The starting design was a 123-residue nanobody, modelled with all three of its binding loops (CDRs) against a calcineurin-like phosphoesterase domain-containing protein from Chloroflexota. All structures and outcomes described here came from computation rather than measurement. Residues are numbered sequentially along each chain, not by an antibody scheme.

Target sequence: MRIGFVSDIHGNFTALEAVLAEIKRQGIDQLICLGDTVSLGPQPAEALNSLREWNAVTIMGNHDQAILEPENSSQFEIADHLIPDLEWGRERLSKEDLDFIRSFASTHTIRFGNGIELLAFHGSPQSTTHLIQATTPPKALDEYFAGQTASVFIGGHSHIQLHRRHGKNLILNSGSVGNAFQYAFSPGNPPNLLPWAEYAILELNKDFLRADMRRVYFDTDRVVKLVKASGLPGADWWVRQYAKNS

Starting nanobody: EVQLVESGGGLVKPGGSLRLSCAASGFTFSIYAMAWFRQAPGKEREFVSAINVNGYTVYADSVKGRFTISRDNAKNSLYLQMNSLRAEDTAVYYCAARKYFFNPREPEYWDVWGQGTLVTVSS

A model of the two together, with the target as the first chain:
Amino acid sequence: MRIGFVSDIHGNFTALEAVLAEIKRQGIDQLICLGDTVSLGPQPAEALNSLREWNAVTIMGNHDQAILEPENSSQFEIADHLIPDLEWGRERLSKEDLDFIRSFASTHTIRFGNGIELLAFHGSPQSTTHLIQATTPPKALDEYFAGQTASVFIGGHSHIQLHRRHGKNLILNSGSVGNAFQYAFSPGNPPNLLPWAEYAILELNKDFLRADMRRVYFDTDRVVKLVKASGLPGADWWVRQYAKNS
Amino acid sequence: EVQLVESGGGLVKPGGSLRLSCAASGFTFSIYAMAWFRQAPGKEREFVSAINVNGYTVYADSVKGRFTISRDNAKNSLYLQMNSLRAEDTAVYYCAARKYFFNPREPEYWDVWGQGTLVTVSS
């Protein structure tokens, strides 16, 4: 079984389109989106529609929760200065789009041959806001995965690709399609974006597991043009990420 | 062998209810989008409803509010609950499956089909 993983698209359909073009060429059995689909970027409806058309398994991220319940954004750990961008994106979603986001799962389980099980989530199986990074202490991982029968774990939220063995378990992160971070997030340090889209392809059956952490380049000039024309409150931030003097 | 088998059709009076079932075998049901189509005598096959792998649903306008599509991945089964049935709902109902959800309203984009089950709504 070949599974494509995308995550943290953040309304960057230009990036998602480049990833999906590569995934289409590869041939997959299932597409899984690990959450944070529409907020912050200039193309929220386009990103969402593409996931719908691909019949993606869609997992709820903390930004997706906030799109549905903007009044509860602090509960989902959305920084106050991002609220205008989140509301801008929500205003561009139809009732059908919001209903699709309501259908997102909290987690997704895939069972392979002889007892191999994969669990997909956004932050952790317990919370959309848990942050799992290369430096996360082993004891914290034990707490996040307590009670789980899976041996392969894949999430998003950190915007950095991860391939980490913890005991017999494999802990993965596909990275961010729309907002790949240069450095791991830390409070008080605003992230800078890398000019590529990140995704993963897993091939797994009873005989083997292959995890392939990938990147693809996309038209960053198109993103800059879109945000400049959009009225997006965060437009200047996007421009600074990809362009100079545009 | 890949199969879809519909059941639950029959004769019902206007305003009545029926529940259709579709049993799937020979493929991984949980990764397929599923749909119901119908075909009345002398007419082309038309879209009724579809459901994706997450449970997101789409309905034809003519059935919205009266029909409910659902799926049970543990039982490899698709359902259609039909309420407030009308004479114009008389048709053979077909179960369909595909991996992708592109243009779910168009019959030519669906890969696997059942043989159909007849629903007759008559006084």

The interface centred on target N55, a loop residue that hydrogen-bonded to the binder's backbone at I31 in CDR1, V53 in CDR2 and K99 in CDR3. CDR2 also reached target V57, T58 and the helix bearing F100. In CDR3, the aromatic run of Y100, F101 and F102 lay along a helix end formed by target R52, E53 and W54.

Trial 1 made the replacements N54Y/F102Y. Binder N54 had hydrogen-bonded to target T58 and S103, while F102 rested against target E53 and W54. When introduced into this binder, the pair greatly impaired predicted binding. No reliable pose emerged. Tyrosine may have been too bulky for the polar niche at 54, though the two effects could not be separated.

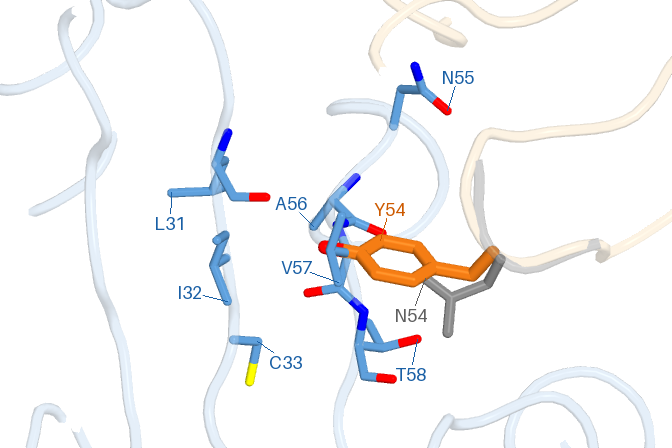
N54Y overlaid on the earlier pose near target N55, V57 and T58, with the old side chain gray, the new one orange and target residues blue. In every panel, a dashed line is a polar contact in that particular model; the text goes by what most predictions agree on, which may be fewer bonds.

Trial 2 tested K99T/F102L, changing the lysine that formed a salt bridge with target D29 and the ring beside target W54. For this variant, computed binding strength shrank sharply. The nanobody could not be placed with confidence, perhaps partly because threonine is short and uncharged.

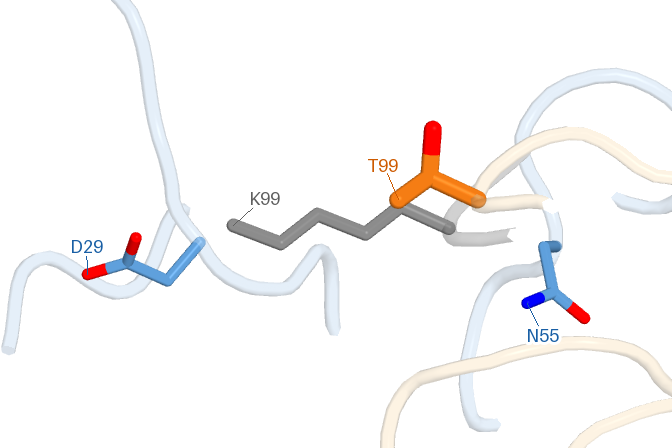
K99T beside target D29 and N55.

Trial 3, S30L/N54K, altered a CDR1 serine with no steady partner and the asparagine bonded to target T58. Under these replacements, modelled binding was far worse. The pose became uncertain, plausibly because a long, charged lysine could not copy asparagine's close hydrogen bonds.

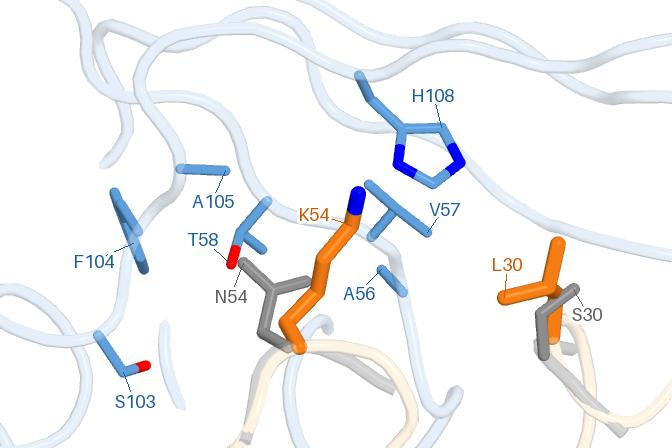
S30L/N54K overlaid on the earlier pose, with target V57, T58 and S103.

Trial 4 introduced I31T/Y56V. Binder I31 had leaned on target D29 and Q30, and Y56 on target R52 and F100. The pair seemed to diminish predicted affinity severely. No dependable contacts could be read, but both side chains were smaller, so lost packing was a reasonable explanation.

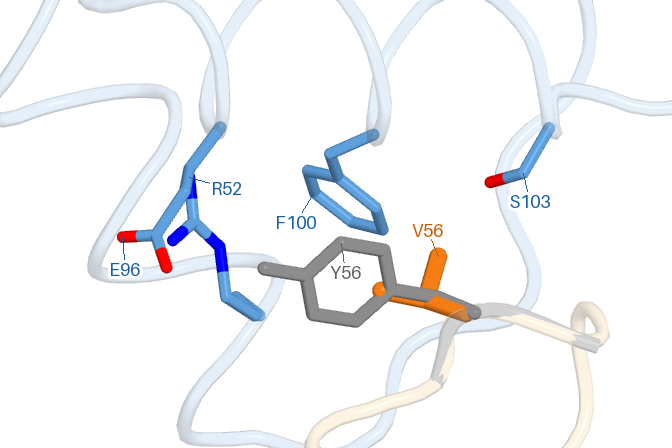
Y56V overlaid on the earlier pose near target R52, E96 and F100.

Trial 5 made F102N alone, replacing the ring that lay against target E53 and W54. This greatly improved predicted binding, and the variant became the best design so far. N102 kept the backbone hydrogen bond and packing with target E53 but no longer touched W54, and binder I31 lost its bond to target N55. Those losses did not explain the gain, although a small polar amide may suit the neighbouring glutamate better than a hydrophobic ring.

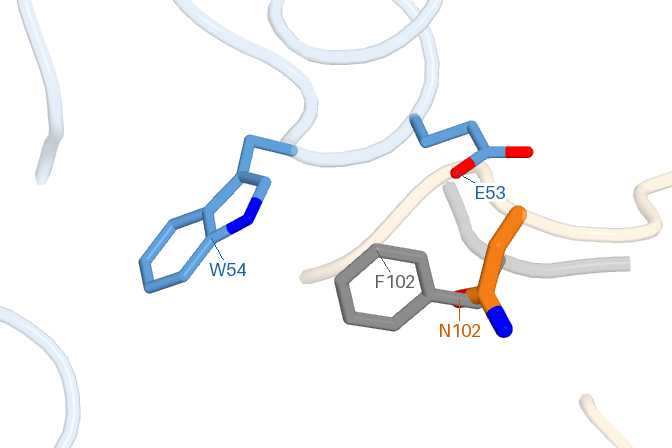
F102N beside target E53 and W54.

Trial 6 added N54E to that design, in which N54 touched target V57 and hydrogen-bonded to T58. The expected strength of binding fell steeply, and no convincing pose remained. Glutamate is longer than asparagine and cannot normally donate a side-chain hydrogen bond, either of which could have mattered.

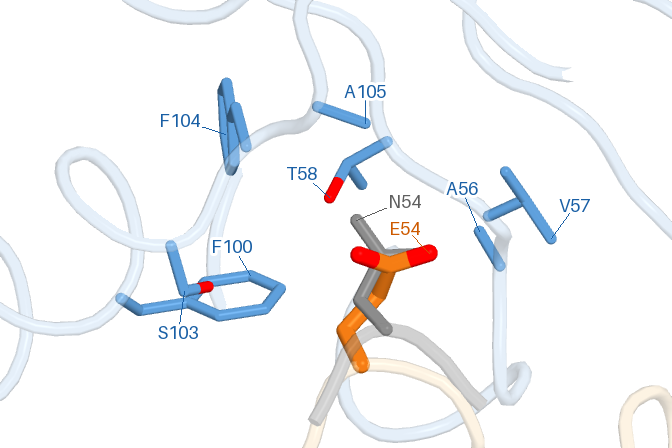
N54E among target V57, T58 and S103.

Trial 7 tried F101N/N102Y. Both old residues had made backbone hydrogen bonds with target E53, and F101 also covered target R52 and N55. Computed binding was much worse, with no settled placement. Removing the ring at 101, restoring one at 102, or both could have been responsible.

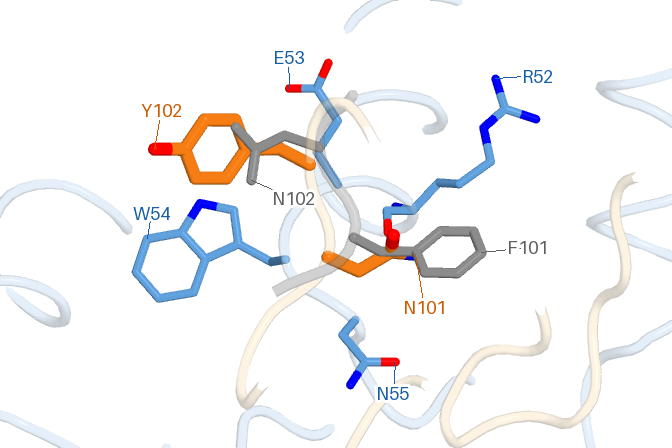
F101N/N102Y overlaid on the earlier pose along target R52 to N55.

Trial 8, V53N, replaced the valine nestled against target N55 and V57. It appeared to weaken modelled affinity greatly. The pose was unresolved, suggesting that a polar amide was a poor substitute for valine's compact hydrophobic surface.

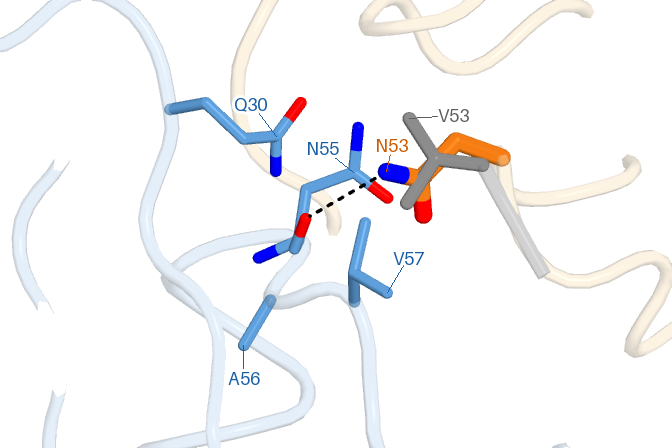
V53N near target Q30, N55 and V57.

Trial 9 combined K99R/N103K in CDR3. K99 had held the salt bridge to target D29, whereas N103 had no consistent contact. Together they improved predicted binding and were carried forward with F102N. R99 hydrogen-bonded to the backbone of target D29 in place of the salt bridge and kept its backbone bond to target N55, while K103 found no steady partner. Arginine's broader hydrogen-bonding group may have helped, as may extra positive charge near an acidic surface.

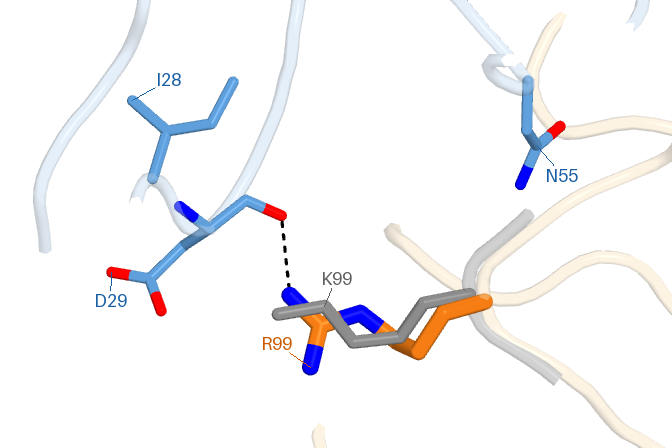
K99R beside target I28, D29 and N55.

Trial 10 made V58I/R98D. Binder V58 had no lasting contact, and R98 only grazed target N55. For this variant, computed binding strength grew, and both replacements joined the best design so far. I58 brushed target E96, and D98 still grazed N55. Binder I31 regained its bond to target N55, while N54 lost one bond to target T58 and Y56 left target R52. These mixed shifts offered no clear cause.

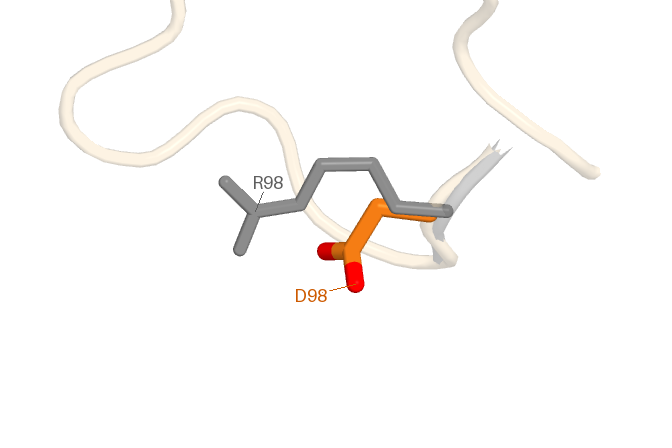
R98D, with no target residue close enough to be drawn.

Trial 11 tested N54Y alone, where asparagine lay against target V57 and bonded to the T58 backbone. Under this replacement, predicted binding was far worse, with no trustworthy pose. Tyrosine was therefore damaging without any accompanying change, probably through crowding or loss of the hydrogen bond.

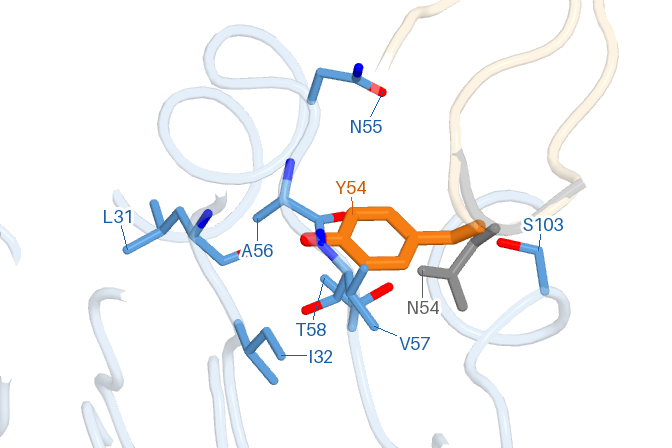
N54Y overlaid on the earlier pose near target V57, T58 and S103.

Trial 12 introduced V53I/D98N, changing the valine against target N55 and V57 and the aspartate at the fringe of N55. The pair seemed to diminish computed affinity greatly. Both positions kept their contacts, and binder N54 even regained a bond to target T58, so the contacts did not account for the drop.

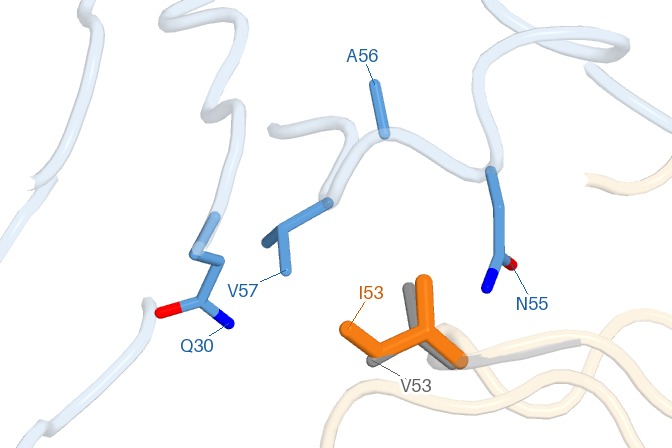
V53I near target Q30, N55 and V57.

Trial 13, N54F, returned to the asparagine beside target V57 and T58. In this binder it severely impaired modelled binding and left the placement uncertain. Like tyrosine, lysine and glutamate, phenylalanine is larger than asparagine, consistent with a tight site that suits a short hydrogen-bonding group.

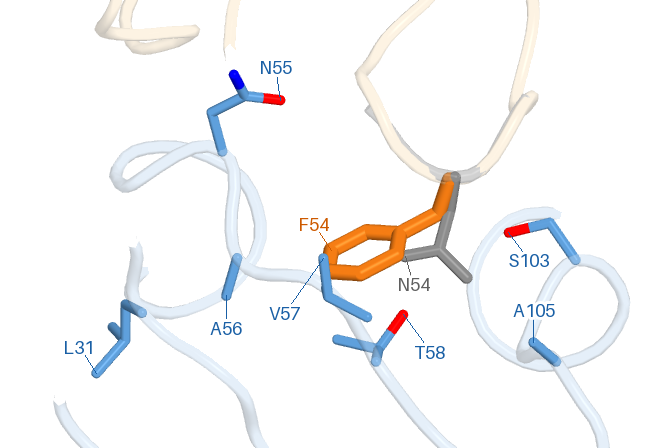
N54F overlaid on the earlier pose near target N55, V57 and T58.

Trial 14 made V53L, lengthening the side chain that met target N55 and V57. Predicted binding strength shrank drastically. L53 retained those contacts, while binder I31 lost target Q30 and Y56 recovered target R52. The extra bulk may have nudged the loops out of position, so hydrophobicity alone appeared insufficient here.

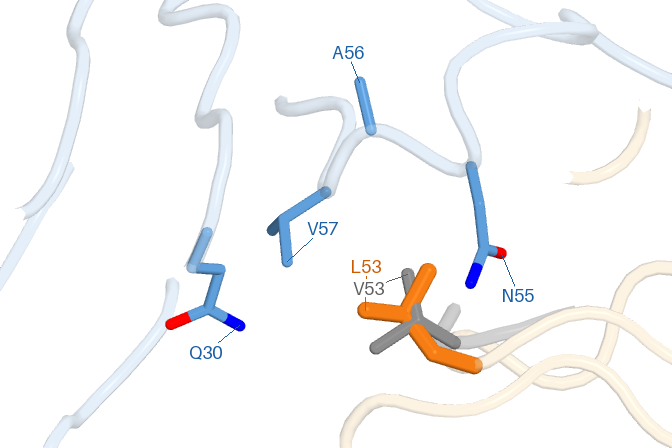
V53L beside target Q30, N55 and V57.

Trial 15 tried N52L/V53D. Binder N52 had lightly touched target N55 and F100, next to V53 on target N55 and V57. Expected binding was far worse, and no reliable complex formed. Burying a charge at 53 was a likely cost, though the effect of L52 was not isolated.

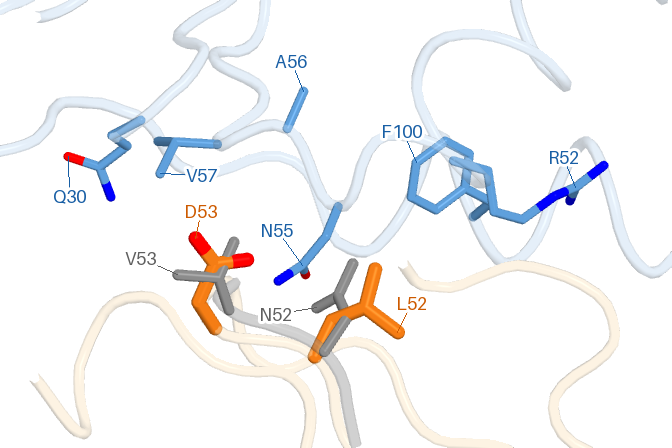
N52L/V53D overlaid on the earlier pose near target N55, V57 and F100.

Trial 16 paired I58N/Y100W. I58 had skimmed target E96, and Y100 rested on target W54. The combination seemed to diminish predicted affinity. Both new residues kept the same partners, leaving the loss unexplained by the contacts.

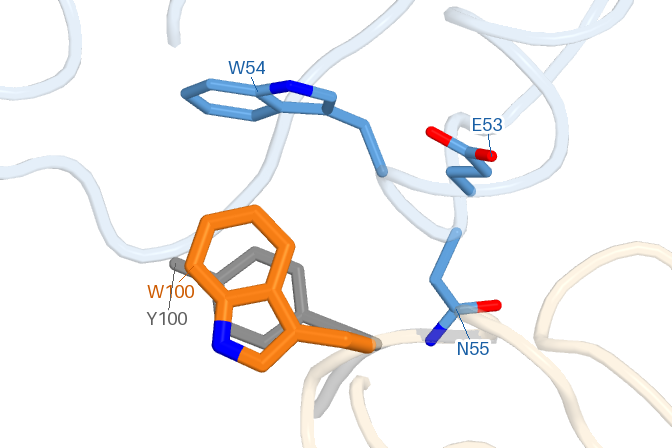
Y100W beside target E53, W54 and N55.

Trial 17 made F101D/N102H, where F101 had covered target R52 and N55 and N102 touched target E53. When introduced, these replacements greatly impaired computed binding, and the pose was unresolved. As in trial 7, losing the ring at 101 may have cost packing, but position 102 had again changed with it.

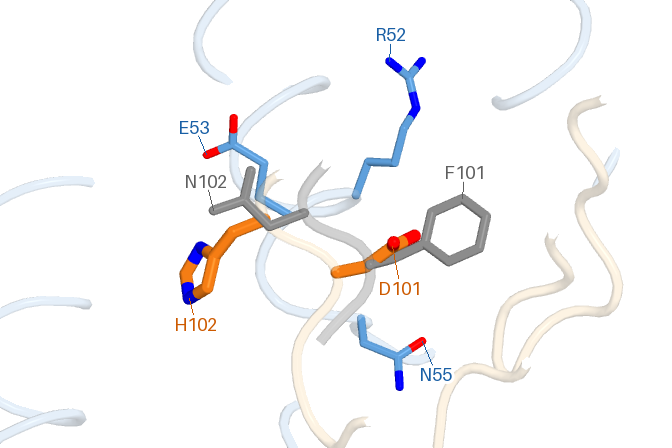
F101D/N102H near target R52, E53 and N55.

The best design overall came from trial 10 and carried V58I/R98D/K99R/F102N/N103K. Its predicted binding was far better than that of the start, with a confidently modelled interface in which binder Y56 hydrogen-bonded to target E96 and lay against target D99, F100 and S103.

Final nanobody: EVQLVESGGGLVKPGGSLRLSCAASGFTFSIYAMAWFRQAPGKEREFVSAINVNGYTIYADSVKGRFTISRDNAKNSLYLQMNSLRAEDTAVYYCAADRYFNKPREPEYWDVWGQGTLVTVSS

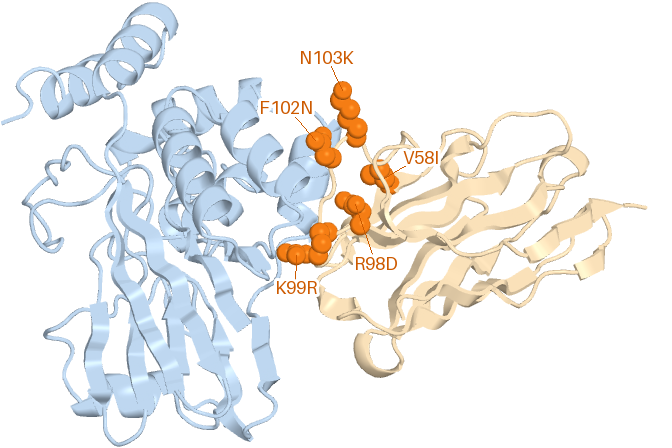
The whole final complex, with the target pale blue, the binder pale orange and side chains that differ from the start as orange spheres.

Against this target, the predictions favored a binder that surrounded target N55 with backbone hydrogen bonds from positions 31, 53 and 99. In CDR2 they favored compact side chains: valine at 53 against target V57, and asparagine at 54 bonded to target T58. Every variant altering either fared far worse, which argued against added bulk or charge at both positions and against polarity at 53.

In CDR3, the clearest preference was for small, polar asparagine over phenylalanine at 102, beside target E53. Arginine at 99 near target D29 was favored only as part of a pair, as were binder K103, I58 and D98. Paired replacements likewise supported keeping isoleucine at 31 and the binder's aromatic Y56, Y100 and F101 for packing, and avoiding smaller side chains at 31, 56 and 101.